# Substitutions in a nanobody directed at an XRE-family helix-turn-helix domain

The target was the XRE-family helix-turn-helix domain of a DNA-binding transcriptional regulator from Lachnospiraceae: MKYFDAEQIKIMGERIKNARIKSGLTQREVADELGVTSEMVIRIEKGKSACKTDHIFILCQLFNISADYLLYEKKMQEEKIANLKLDNMIDNLLQDVDEFEKNKIFRIIQLMLEKQPS

The starting binder was a nanobody (VHH): QVQLVESGGGLVRTGGSLRLSCAASGSIISSGYRKWYRQAPGLQREWIATITRRGRAFYASSVEGRFTGSRENEETVYLYLNNLEPEDTAVYYCEVFDRKTGEHYWGQGTQVTVSS

The predicted pose of the binder on its target:
């Protein structure tokens, strides 16, 4: 099984380009950070060349994106990141709540999420 | 083990300025990228700046033009906060990612409070 076929390399390149544009960086600035030519960055963005592992690390630091966003097919990162942010907010609210009160809150959440059987 | 210490926070009036510093120590001082985040009460931690190994800085749009990041050396980076507004009130954190452990290391934070 081939993890990074031509289609996956193309998808990754598009994500790199979009992240670069959102970050306000030029291809030359990215090339300087990667230690490659601007032509190599262009080829990576067009899906003509795959990213090296060290390059993935650098791009994640520059663009504040996860490696999952670059490597996986599914476009789930924005929704999943939003859900994780809500999870963290909930955790912060519950941080100093004792177990008795947490159980009460949990039961309220269960009732809110419960569907009617009909 | 990596240790990060932020300092330079305080109370300032709207329009004021502060200089934050982040000093790193331990086995990963030369790891390169240093990031600044901030967190207001009840909100999620927000990325605001990345300072590269060579000292170049990149910013979130919310602070671009007002905040300036710089690197003194491998241990210490600065974040200059200018034209501060009450919405800049937050705990400011410095962060580094350790490739060896896969962990993000954070300082304890420094409080910045901007009064109207």
């Amino acid at each position: 099984m081939k993890y990074f076929d031509a289609e996956q390399i193309k998808i990754m390149g598009e994500r790199i380009k979009n992240a670069r544009i959102k970050s306000g960086l030029t291809q030359r600035e990215v090339a300087d950070e990667l230690g490659v030519t601007s032509e190599m960055v262009i080829r990576i963005e067009k899906g003509k060349s795959a990213c090296k592992t060290d390059h993935i690390f650098i791009l994640c630091q520059l663009f504040n994106i996860s490696a999952d966003y670059l490597l996986y097919e599914k476009k789930m990162q924005e929704e999943k990141i939003a859900n994780l942010k809500l999870d963290n907010m909930i955790d912060n609210l519950l941080q100093d709540v004792d177990e008795f009160e947490k159980n009460k809150i949990f039961r309220i959440i269960q009732l809110m999420l419960e569907k009617q059987p009909s | 083990q990596v240790q990060l210490v932020e300092s330079g926070g305080g109370l300032v009036r709207t329009g004021g300025s502060l200089r934050l510093s982040c000093a790193a120590s331990g086995s990963i001082i030369s790891s390169g990228y240093r990031k600044w985040y901030r967190q207001a009460p009840g909100l999620q931690r927000e990325w605001i700046a990345t300072i590269t190994r060579r000292g170049r800085a990149f910013y979130a749009s919310s602070v671009e033009g007002r905040f300036t990041g710089s690197r003194e050396n491998e241990e210490t980076v600065y974040l200059y906060l200018n034209n501060l507004e009450p919405e800049d009130t937050a705990v400011y954190y410095c962060e580094v990612f350790d490739r060896k452990t896969g962990e993000h290391y954070w300082g304890q934070g420094t409080q910045v409070t901007v009064s109207s």

Both chains are numbered sequentially, without an antibody numbering scheme. All structures and effects on binding were computed rather than measured.

The site spanned two helical stretches of the target. One presented acidic Glu29, Asp32 and Glu33, and the other Phe57, Gln61 and Leu62, with Leu25 and Asn64 in adjoining loops. From the binder's CDR1, Tyr33 reached Glu33 and Gln61, while Lys35 reached Gln61 and Asn64. In CDR2, Thr52 met Glu33, Arg56 paired with Glu29, and Phe58 covered both leucines. Phe97 and Arg99 of CDR3 lay against Phe57, and framework Trp47 against Asn64.

Each mutant was made from, and compared with, the best design so far, termed the working design.

## R54K

R54K in CDR2 left predicted binding about the same and was not retained. Arginine had only grazed target Asp32 and Glu33, whereas lysine formed a salt bridge with Asp32. The pairing may have gained little over leaving both charges hydrated.

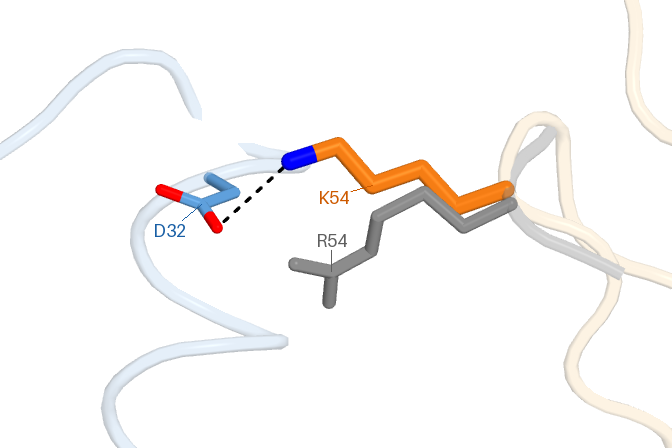
R54K beside target Asp32, with the old binder laid onto the new pose, the old side chain gray, the new one orange and the target blue. The close-ups each come from a single predicted structure, whose polar contacts are dashed; the description keeps to bonds found in a majority of the models.

## R56P

R56P was predicted to destabilize the complex and was discarded. Binder Arg56 had rested against target Glu29 in a salt bridge, and the mutant could not be placed reliably. Proline removed the charge and may also have distorted CDR2.

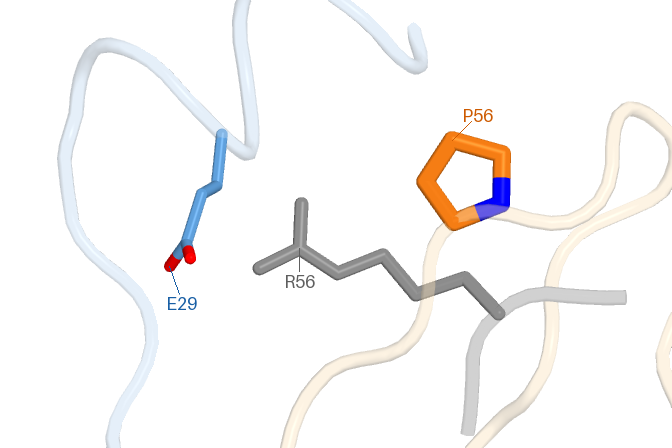
R56P with target Glu29.

## K35A

With K35A, predicted binding was weaker, so lysine stayed. It had hydrogen-bonded to target Asn64 and the backbone of Gln61. No dependable pose emerged for the mutant, but alanine's methyl group could supply neither bond, which probably contributed.

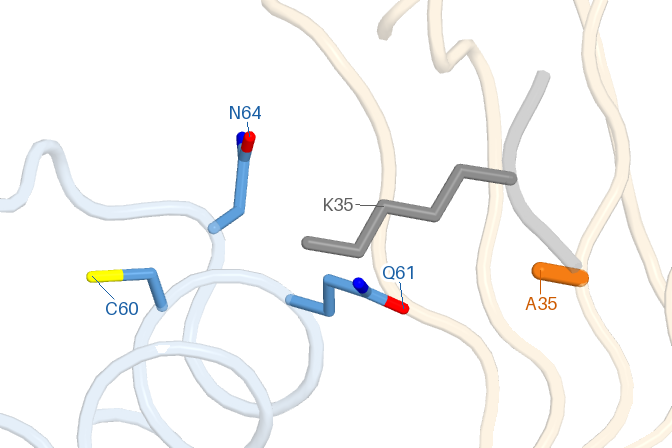
K35A with target Cys60, Gln61 and Asn64.

## T50D

T50D in CDR2 weakened predicted binding and was dropped. Threonine had made only marginal contact with target Gln61 and Asn64, and the mutant's placement was uncertain. A carboxylate may have been poorly tolerated near the target's backbone carbonyls.

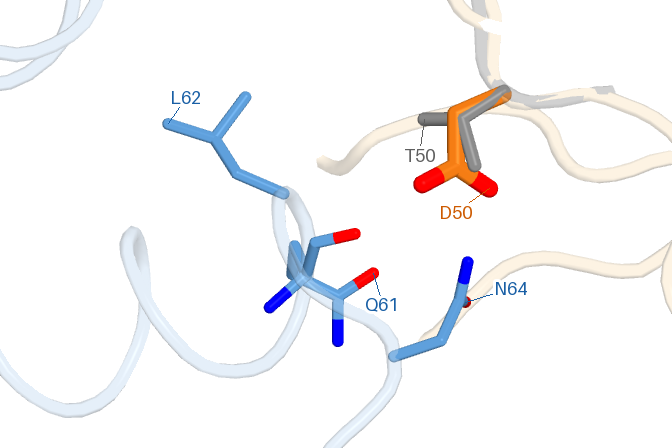
T50D laid onto the earlier design's pose, with target Gln61, Leu62 and Asn64.

## F97L

F97L in CDR3 made little difference to predicted binding, and phenylalanine was kept. The ring had lain against target Phe57, whereas leucine leaned on Gln61. One packing contact apparently compensated for the other.

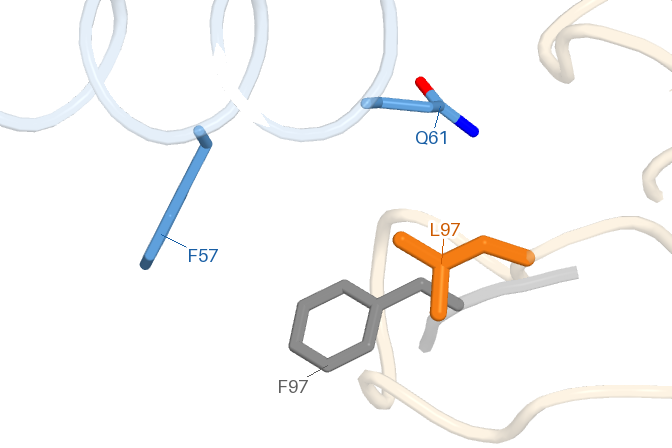
F97L with target Phe57 and Gln61.

## T50N

Predicted binding was essentially unchanged by T50N, which was not adopted. Unlike threonine, asparagine hydrogen-bonded to the backbone of target Gln61 and Leu62, but binder Lys35 lost its bond to Asn64, perhaps cancelling the gain. The contrast with aspartate suggested that this position accepted a neutral hydrogen-bond donor more readily than a negative charge.

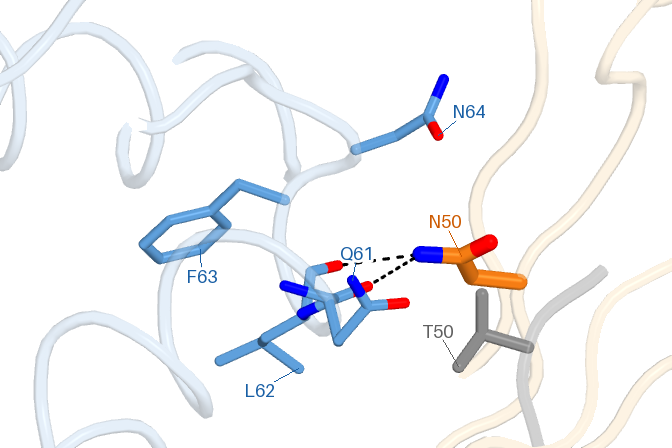
T50N with target Gln61, Leu62, Phe63 and Asn64.

## Y33I

Y33I in CDR1 was predicted to stabilize the complex and entered the working design. Tyrosine had hydrogen-bonded to target Glu33 and rested on Gln61, whereas isoleucine settled against hydrophobic Leu62. Glu33 gained hydrogen bonds from binder Thr52 and the backbone of Arg53. The smaller side chain may thus have matched the leucine while letting CDR2 engage the acid.

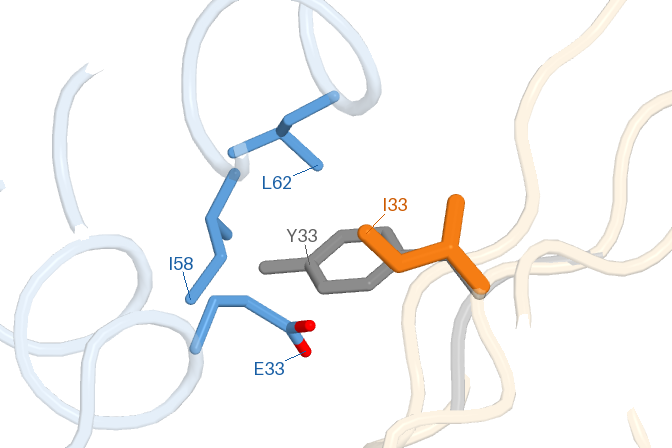
Y33I with target Glu33, Ile58 and Leu62, the old binder laid onto the new pose.

## T50L

T50L made predicted binding far weaker and was rejected. Threonine now only brushed target Leu62, and the mutant gave no trustworthy pose. Taken with the aspartate and asparagine mutants, this suggested a confined position suited to small, neutral, polar side chains.

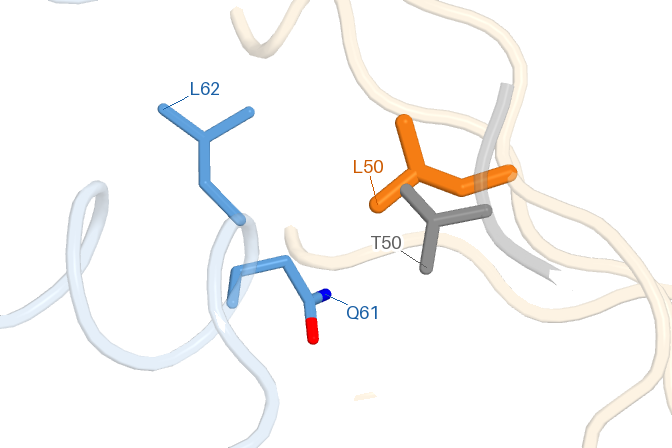
T50L with target Gln61 and Leu62.

## F58D

F58D was predicted to destabilize the complex greatly and was set aside. The CDR2 ring had covered target Ser23, Leu25 and Leu62, and the mutant's binding mode was unresolved. Aspartate probably sacrificed that packing while bringing a charge to a largely nonpolar patch.

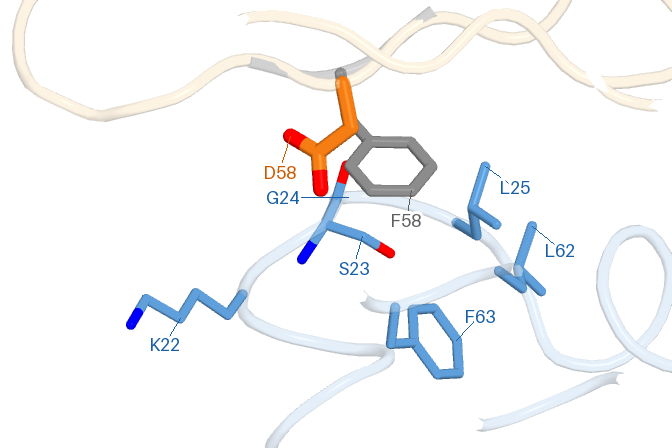
F58D laid onto the earlier design's pose, with target residues including Ser23, Leu25 and Leu62.

## T52Y

Predicted binding was much weaker with T52Y, so threonine remained. It had both touched and hydrogen-bonded to target Glu33. The mutant could not be positioned with confidence, although crowding by the large ring was a plausible cause.

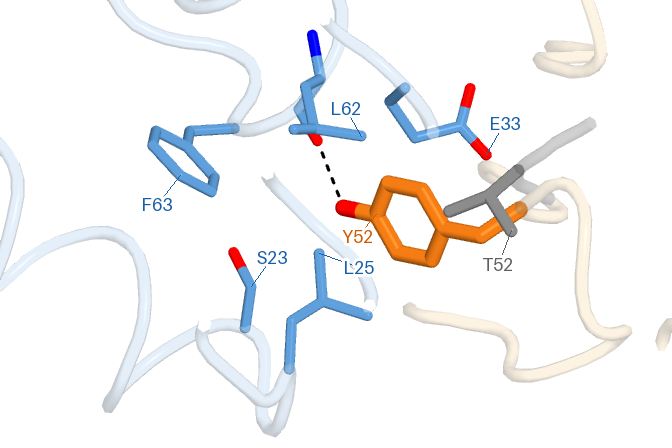
T52Y with target residues including Leu25, Glu33 and Leu62.

## F97M

F97M had no clear effect on predicted binding and was not carried forward. Phenylalanine by then lay against target Gln61. Methionine reached both Phe57 and Gln61, and the backbone of binder Ile33 gained a hydrogen bond to Gln61. The contacts did not explain the lack of benefit, but the position again tolerated another hydrophobic residue.

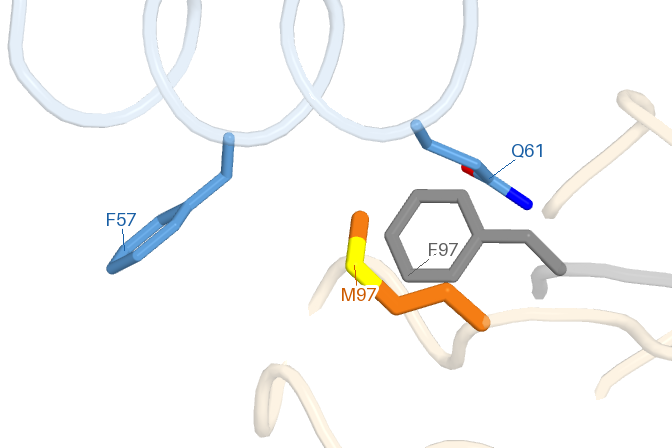
F97M with target Phe57 and Gln61.

## T52N

T52N sharply weakened predicted binding and was discarded. No convincing arrangement replaced threonine's packing and hydrogen bond with target Glu33. Since asparagine and tyrosine can both donate hydrogen bonds, the position seemed to need threonine's compact shape and precisely placed hydroxyl.

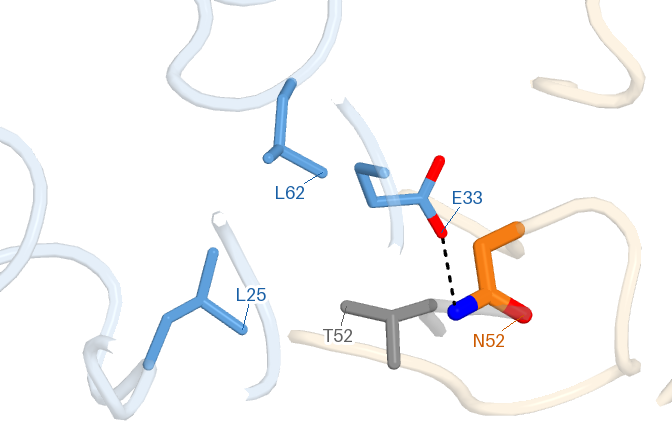
T52N with target Leu25, Glu33 and Leu62.

## R53S

R53S in CDR2 gave stronger predicted binding and joined Y33I in the working design. Arginine had hydrogen-bonded to the backbone of target Asp32 and lain against Glu33. Serine gave up those contacts, kept the bond from its own backbone to Glu33, and added one through its hydroxyl. A short donor apparently served better here than a long, flexible cation, despite the acidic surroundings.

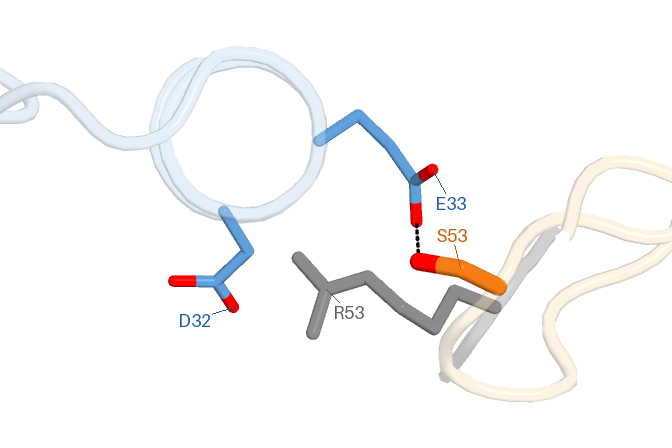
R53S with target Asp32 and Glu33.

## G102F

G102F in CDR3 was predicted to stabilize the complex and was incorporated. Glycine had made no persistent contact, whereas phenylalanine packed against target Asp54, Phe57 and Ile58, probably burying additional nonpolar surface. Elsewhere, binder Arg54 gained a salt bridge with Asp32 and Arg99 reached Ile58, while Lys35 lost its bond to Asn64.

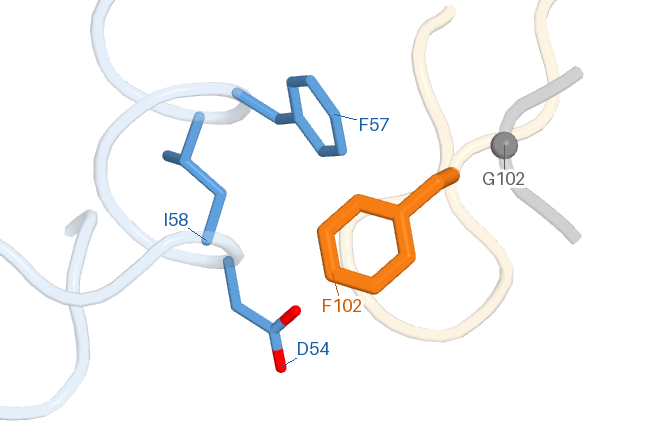
G102F with target Asp54, Phe57 and Ile58, the old binder laid onto the new pose.

## R56K

After R56K, predicted binding was comparable, and arginine was retained. Lysine preserved the salt bridge with target Glu29, the hydrogen bond to the Gly24 backbone and the contact with Leu25, though not the packing against Glu29. Together with the proline mutant, this suggested that either long cation would serve.

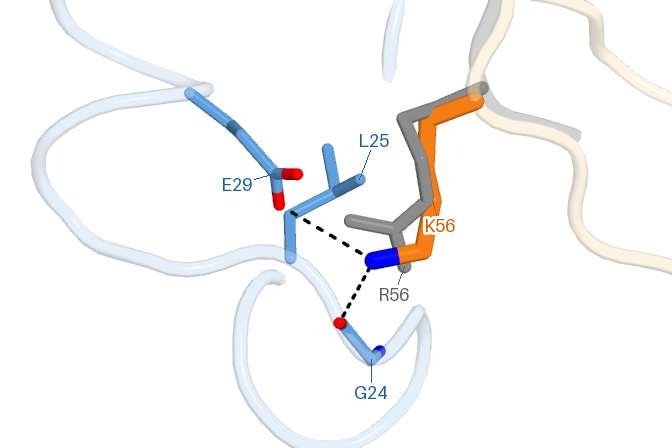
R56K with target Gly24, Leu25 and Glu29.

## F102S

F102S led to weaker predicted binding, so phenylalanine stayed. Serine made no lasting contact where the ring had met target Asp54, Phe57 and Ile58. Binder Phe97 also left Ile58, and Arg99 lost its salt bridge and hydrogen bond with Glu33. New contacts from Lys35 to Asn64 and from the Arg54 backbone to Glu33 apparently did not compensate, supporting a direct role for the ring.

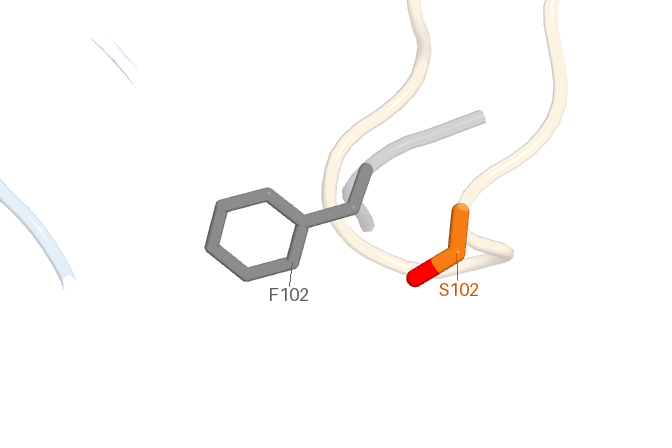
F102S with the old binder laid onto the new pose and no target residue close enough to draw.

## I28T

I28T in CDR1 was neutral for predicted binding and was not kept. Neither side chain engaged the target steadily, which probably explained the indifference, although binder Lys35 regained its hydrogen bond to target Asn64.

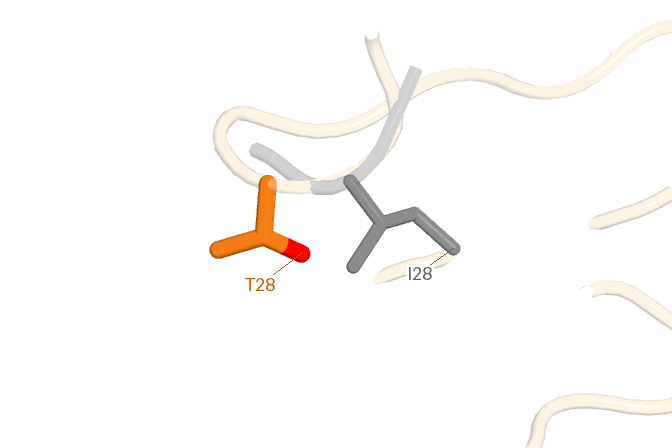
I28T, with no target residue near enough to be shown.

## The final design: Y33I, R53S and G102F

The best design overall carried Y33I, R53S and G102F: QVQLVESGGGLVRTGGSLRLSCAASGSIISSGIRKWYRQAPGLQREWIATITSRGRAFYASSVEGRFTGSRENEETVYLYLNNLEPEDTAVYYCEVFDRKTFEHYWGQGTQVTVSS

Its predicted binding was far stronger than that of the starting nanobody, and its interface was modelled with moderate confidence.

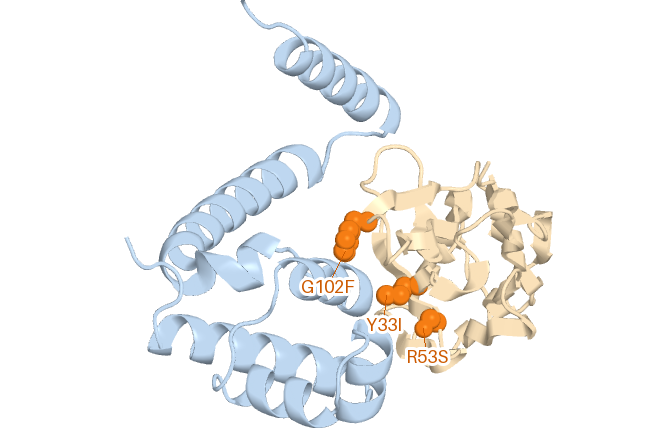
The final complex, with the target pale blue, the binder pale orange and the Y33I, R53S and G102F side chains as orange spheres.

## What the predictions favored

On the target's nonpolar surface, the predictions favored hydrophobic binder side chains: isoleucine at 33 against Leu62, phenylalanine at 58 over Leu25 and Leu62, and phenylalanine at 102 against Phe57 and Ile58. Position 97 accepted phenylalanine, leucine or methionine alike.

Along the acidic helix, they favored short hydroxyl residues at binder positions 52 and 53 beside Glu33, and arginine or lysine at 56 opposite Glu29. Either cation also served at 54, near Asp32. Lysine was preferred at 35, where its bond to the target's Gln61 backbone persisted while that to Asn64 came and went.

The predictions disfavored shortening Lys35 to alanine, placing aspartate or leucine at 50, enlarging Thr52, introducing proline at 56, and exchanging the rings at 58 or 102 for small charged or polar residues.